The target is the fructose-specific IIA component of the PTS system from Liquorilactobacillus.

Target sequence: MDPLLVRLNLNVSSREEVIEELAALYYEKGIVTNKQKYIAAVNQRESDGTTGIGDGIAIPHGKSSVVSKAAVAVASTANPIDWNALDDKPVKYIFLLAVPEKSDNTHLELLSELAGTLMDDDVREKLKKVTNVLDLEKIFESEVK

Starting binder: MDRLWRLILRILIPIIKRALRRILREKGSAAEKRFARRQIFEIIKDIASDLSDEEIERILRNV

Folding the sequences together gives this model.
């Protein structure tokens, strides 16, 4: 099973609480082997520049040796969260990415898949029609099964 | 494993491009637009770390 985790309507009030909630889940699932080291990597990356990309979305991420496999955790929050986003608006949807430090031959596969994905007319047309953040949640749920 | 990275790239990059496109439409100054493009470039570089700078620029060219 792909390590895609979803937590909707989190009752949190800050970026730090969002990251703590999702990192704890990664630790429980064995995706990260040291929660505090992973959180430190995420915080260090955020200090280099916001991951709040606009449209109510943030993509915090941490690359660390404590990440045992790549993962994405998707969350929505009950209340908007300050994230210093590029459009100066709060965030409600968070994609926390766990990124392993070691690379191998998978980068060649990722490049091939990226080219294929960009050329996939069906997927590209569906994504072009996304007009609000709620559609993102539905897309992720249909892709994970 | 490879399926999750495929999902990440298939879903997130178009979402990122759409968000950047909105910022570029709303923005006033060229400096603000260049700052937004740089921040988005760095996010893509982090999550797709095997892509070269030229490949990321190609992904963002049509935004």
């Amino acid at each position: 099973m792909d390590p895609l985790l979803v937590r909707l309507n989190l009752n949190v009030s800050s970026r730090e609480e969002v990251i703590e909630e999702l990192a704890a889940l990664y630790y429980e699932k064995g995706i990260v082997t040291n929660k505090q080291k992973y959180i430190a990597a995420v915080n260090q990356r955020e200090s280099d520049g916001t991951t709040g990309i606009g449209d109510g979305i943030a993509i915090p991420h941490g690359k660390s040796s404590v990440v045992s496999k790549a993962a994405v955790a998707v969350a929505s929050t009950a209340n908007p969260i300050d994230w210093n986003a590029l459009d100066d608006k709060p965030v409600k949807y968070i994609f926390l990415l766990a990124v392993p430090e070691k690379s191998d031959n998978t980068h060649l596969e990722l490049l091939s898949e990226l080219a294929g994905t960009l050329m996939d007319d069906d997927v590209r047309e569906k994504l072009k029609k996304v007009t609000n953040v709620l559609d993102l949640e539905k897309i992720f749920e249909s892709e994970v099964k | 494993m490879d399926r999750l990275w495929r999902l990440i790239l298939r879903i997130l990059i178009p979402i990122i491009k759409r968000a950047l496109r909105r910022i570029l439409r709303e923005k006033g100054s060229a400096a603000e637009k260049r700052f937004a493009r740089r921040q988005i470039f760095e996010i893509i570089k982090d999550i797709a770390s095997d892509l070269s700078d030229e490949e990321i620029e190609r992904i963002l060219r049509n935004v």

All structures and outcomes here come from computation, not from measurements of binding.

The first variant made Arg3→Tyr, Arg10→Lys, Arg22→Lys and Ile47→Gln in the starting binder, which served as the reference until something beat it. The modelled interface deteriorated sharply, with no reliable binding pose. Binder Ile47 had rested on target His61 and Leu97, where a polar amide may fit poorly, but the four mutations could not be judged separately.

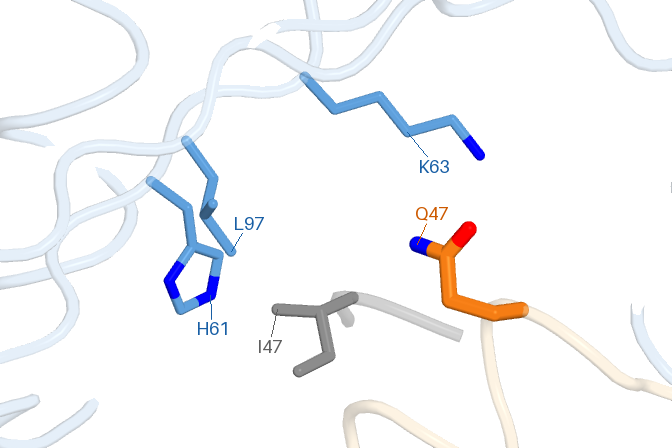
Ile47→Gln overlaid on the reference pose near target His61, Lys63 and Leu97, with the old side chain gray, the new one orange and target residues blue. The close-ups each come from a single predicted structure, whose polar contacts are dashed; only those that persist from model to model count as bonds in the text.

Arg6→Asp with Arg22→Tyr was predicted to be very harmful, and the binder could not be placed with confidence. The arginines had formed salt bridges with target Glu113 and Asp55, respectively. Neither replacement could do that, and the new aspartate may have repelled the glutamate.

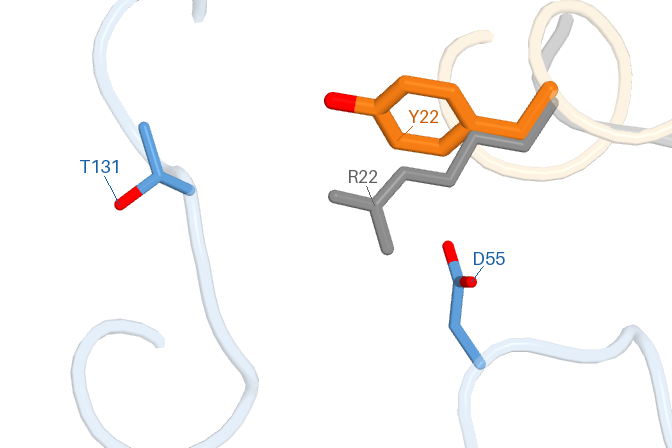
Arg22→Tyr overlaid on the reference pose, with target Asp55 and Thr131.

With Leu4→Val and Gln39→Leu, the modelled interface deteriorated. The valine kept target Pro3 and added Ala70 and Ala71, while the leucine kept target Leu86 and added Gly49 and Thr50. These broader contacts did not explain the decline.

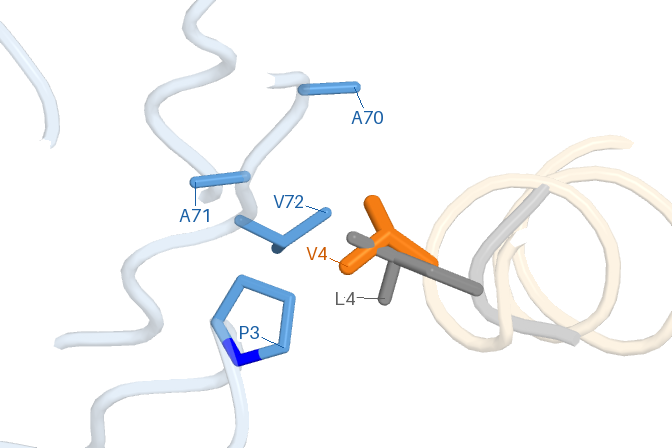
Leu4→Val with target Pro3, Ala70, Ala71 and Val72.

Leu4→Met plus Asp50→Glu was predicted to be harmless, though no gain, so the reference stayed. The binder shifted: its methionine left target Pro3 and only grazed Asp2 and Leu4, while its glutamate lay against target Asn105 instead of His107.

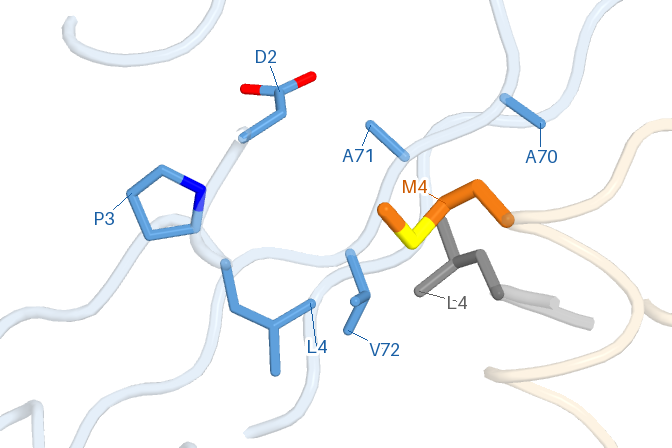
Leu4→Met with target Asp2, Pro3, Leu4 and Ala70 to Val72.

The pairing of Leu4→Arg and Ile40→Arg was predicted to be harmful. In a shifted pose, binder Arg4 sat near target Lys69, a likely source of repulsion. Binder Arg40 hydrogen-bonded to the backbone of target Ile53 but lost the isoleucine's hydrophobic contact with target Leu86.

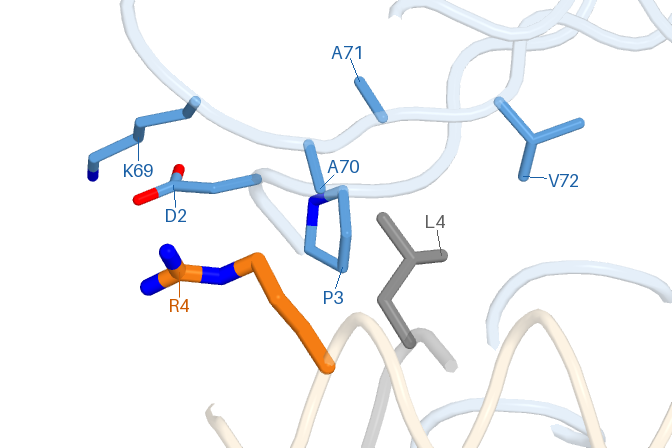
Leu4→Arg with target Asp2, Pro3 and Lys69 to Val72.

Next came Asp2→Ser, Ile11→Val, Gly28→Lys and Ser49→Gln. The modelled interface improved, making this the new reference. In the binder's first helix, Val11 kept target Phe140 and also met Glu143. The loop serine had only brushed target Lys63, whereas the longer glutamine settled against target Val99. Binder positions 2 and 28 made no lasting contact before or after, and no single mutation could be credited.

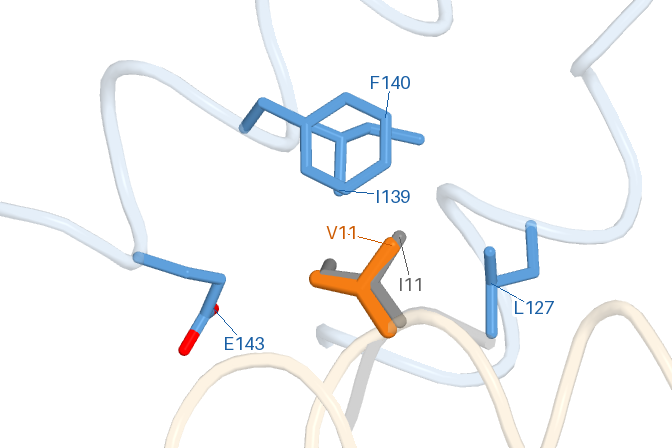
Ile11→Val with target Leu127, Ile139, Phe140 and Glu143.

Leu7→Val together with Ile16→Met was predicted to be helpful, and both were carried into the reference. Each kept its partners: target Val72 and Phe140 for the valine, target Ile53 and Ile59 for the methionine. Binder Val11 now also reached target Phe95 and Val123, suggesting that the first helix sat more snugly on this hydrophobic surface.

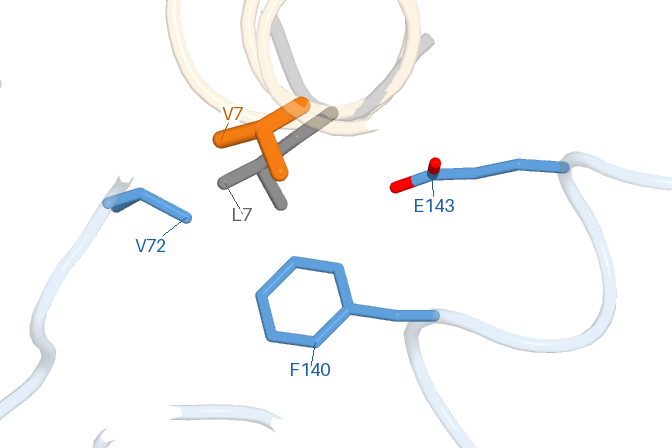
Leu7→Val with target Val72, Phe140 and Glu143.

Val7→Tyr and Asp46→Pro made the modelled interface deteriorate severely, leaving no trustworthy pose. Tyrosine may have been too bulky beside target Val72 and Phe140. Proline removed a salt bridge to target Arg45 and a hydrogen bond to target His61, and could also have distorted the binder's second helix.

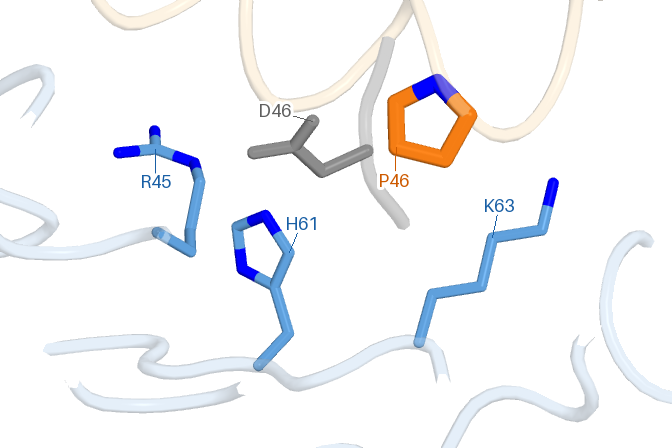
Asp46→Pro overlaid on the reference pose, with target Arg45, His61 and Lys63.

A variant carrying Ala19→Tyr and Ile59→Met was predicted to be highly harmful, and its placement was uncertain. Binder Ala19 had lain against target Ile53, where there may be no room for a ring. The methionine could also have disturbed the third helix's contact with target Leu114.

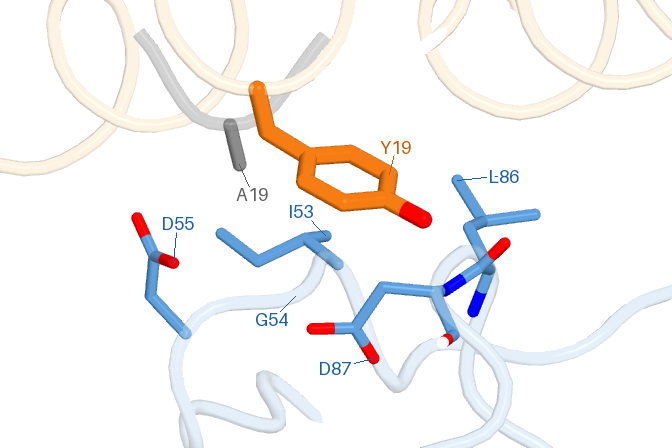
Ala19→Tyr overlaid on the reference pose, with target Ile53 to Asp55, Leu86 and Asp87.

Arg3→Leu and Ile40→Met left the modelled interface about level and were not kept. Binder Leu3 still touched target Leu4 and added a backbone hydrogen bond with target Asp2. The methionine retained target Ile53 and Leu86, so this site appeared to accept another hydrophobic shape.

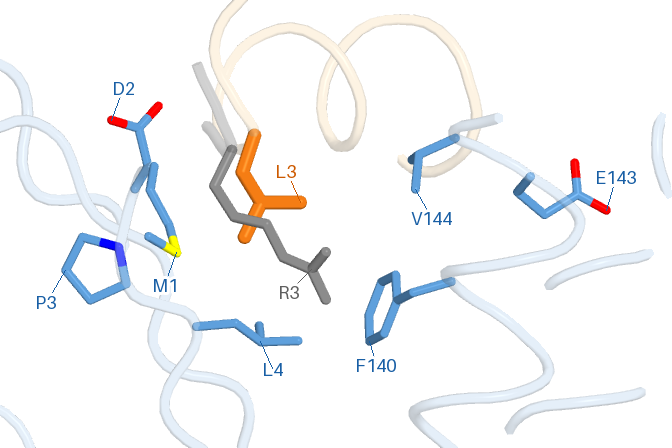
Arg3→Leu with target Met1 to Leu4, Phe140, Glu143 and Val144.

For Val11→Ile with Arg22→Lys, the prediction was harmless, without displacing the reference. Isoleucine met the same target Phe95, Val123 and Phe140. Lysine preserved the salt bridge to target Asp55 and avoided the arginine's close approach to target Arg124. Either positive side chain seemed to serve, making this mutation an unlikely cause of the first variant's decline.

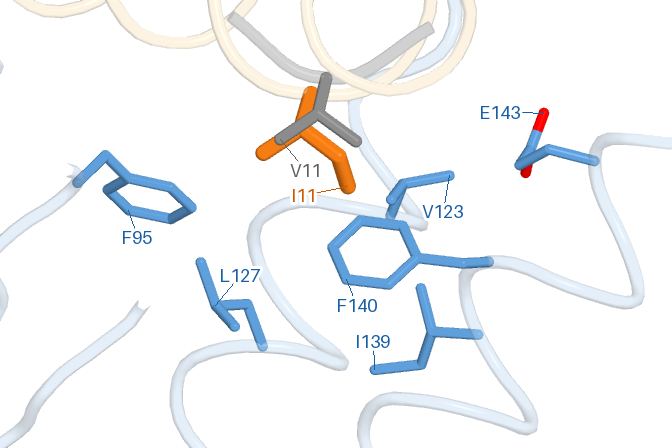
Val11→Ile with target Phe95, Val123, Leu127, Ile139, Phe140 and Glu143.

After Asp46→Asn and Ile59→Val, the modelled interface deteriorated greatly. Asparagine still hydrogen-bonded to target His61 but, being neutral, lost the salt bridge to target Arg45. The shorter valine no longer reached target Leu114. Elsewhere, binder Val11 lost target Phe95 and Val123, and binder Glu55 lost target Leu111. Either small substitution may have loosened the wider interface.

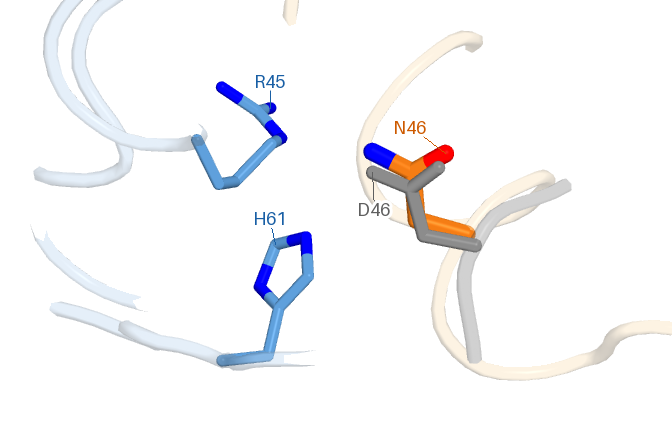
Asp46→Asn with target Arg45 and His61.

Glu42→Asp and Leu51→Gln were predicted to be harmless, and the reference was unchanged. Both acids at binder position 42 only skimmed target Arg45. The glutamine traded target Leu110 for His107, Leu108 and Leu111, suggesting that this binder loop could accommodate a polar side chain.

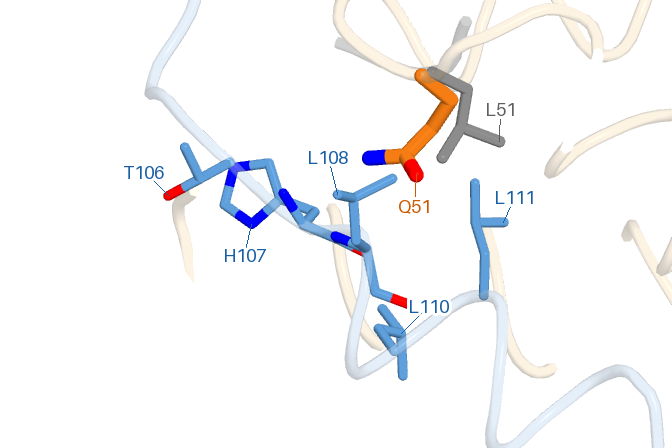
Leu51→Gln with target Thr106 to Leu108, Leu110 and Leu111.

Val7→Thr, Leu9→Asp, Leu12→Arg and Pro14→Phe, all in the first helix, were together predicted to be very harmful. No dependable pose emerged. Binder Leu9 had lain against target Leu110, Glu113 and Leu114, and binder Leu12 against target Ile59, Phe95 and Leu97. Burying charges in these largely hydrophobic sites was probably costly, though the other mutations may have contributed.

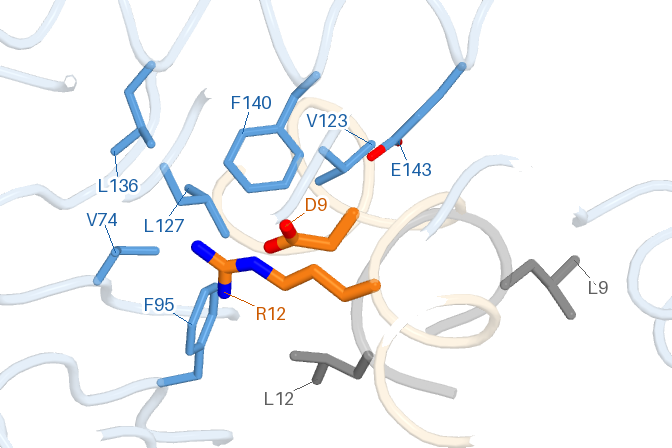
Leu12→Arg and Leu9→Asp overlaid on the reference pose, with target residues including Phe95, Val123 and Phe140.

With Pro14→Asn and Asp50→Glu, the modelled interface improved, and both joined the reference. The proline had touched target Thr117, while the asparagine met target Met119. The glutamate gave up the aspartate's hydrogen bonds to target Ser103 and the Asn105 backbone, lying instead along target Thr106 and His107. Binder Trp5 gained target Ala70, Ala71 and Leu97. Since Asp50→Glu had brought no gain in a different combination, removing a mid-helix proline may have mattered, but it was not tested alone.

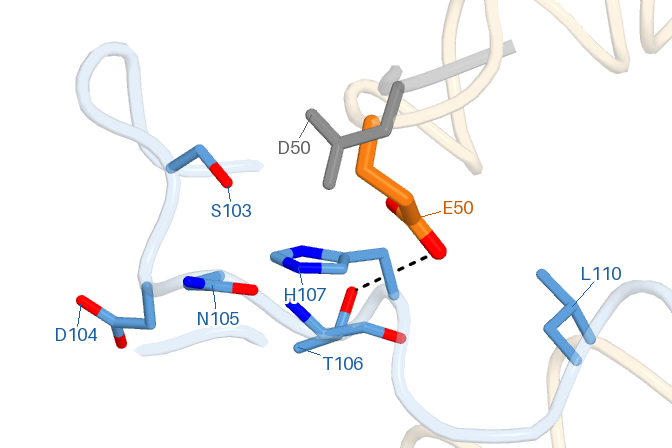
Asp50→Glu with target Ser103 to His107 and Leu110.

Arg6→Tyr plus Arg21→Met left the modelled interface essentially unchanged and was not adopted. By now binder Arg6 only grazed target Glu109 and Leu110, so its original salt bridge was not at stake. The tyrosine leaned on target Leu110 and Leu111, while the methionine lost a faint contact with target Leu118. Binder Arg10 also parted from target Glu113, perhaps offsetting the new packing.

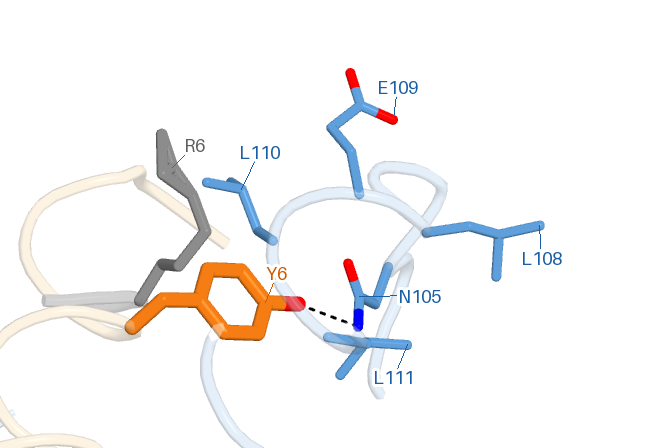
Arg6→Tyr with target Asn105 and Leu108 to Leu111.

Combining Ile15→Val, Ala19→Phe, Ala36→Arg and Glu55→Phe was predicted to be strongly harmful, and the binder had no credible placement. Binder Ala19 again received a ring beside target Ile53, consistent with crowding. However, valine could have weakened packing on target Ile57 and Val123, and the other mutations put larger side chains near target Leu86 and Leu111, so the cause remained open.

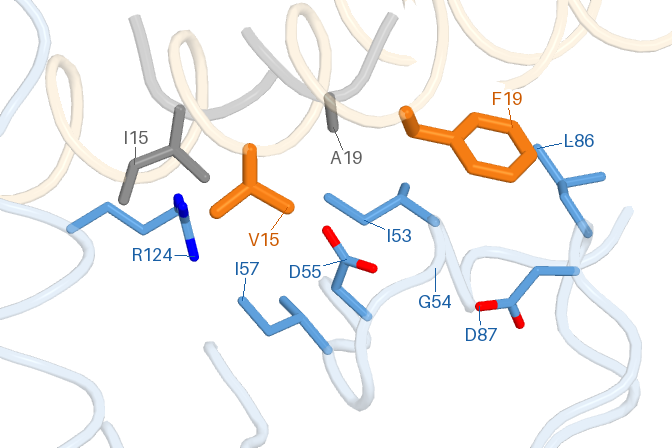
Ile15→Val and Ala19→Phe overlaid on the reference pose, with target residues including Ile53, Ile57 and Leu86.

The best design overall carried Asp2→Ser, Leu7→Val, Ile11→Val, Pro14→Asn, Ile16→Met, Gly28→Lys, Ser49→Gln and Asp50→Glu. Its interface was modelled with confidence and was greatly improved over the start.

Final binder: MSRLWRVILRVLINIMKRALRRILREKKSAAEKRFARRQIFEIIKDIAQELSDEEIERILRNV

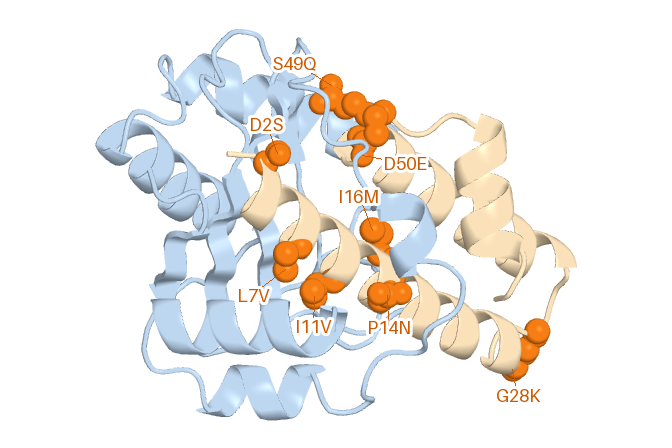
The final complex, with the target pale blue, the binder pale orange and side chains that differ from the start as orange spheres.

The predictions favored an aliphatic face on the binder's first helix: positions 7 and 11 against target Phe140, Leu9 against target Leu110, Leu12 against target Ile59, Phe95 and Leu97, and Ile15 and Met16 against target Ile57 and Ile53, respectively, with a small residue at 19. On the other helices, they favored isoleucine or methionine at 40 by target Ile53 and Leu86, isoleucine at 47 by target His61 and Leu97, and isoleucine at 59 by target Leu111 and Leu114. Complementary charges completed the interface: binder Asp46 for target Arg45 and His61, and arginine or lysine at binder position 22 for target Asp55. The binder's loop at 49 to 51 accepted polar side chains.

Although the mutations were always tested in combination, the predictions argued against rings at binder positions 7 and 19, charges at 9, 12 and 40, a positive residue near target Lys69, and losing the charge at 22 or 46.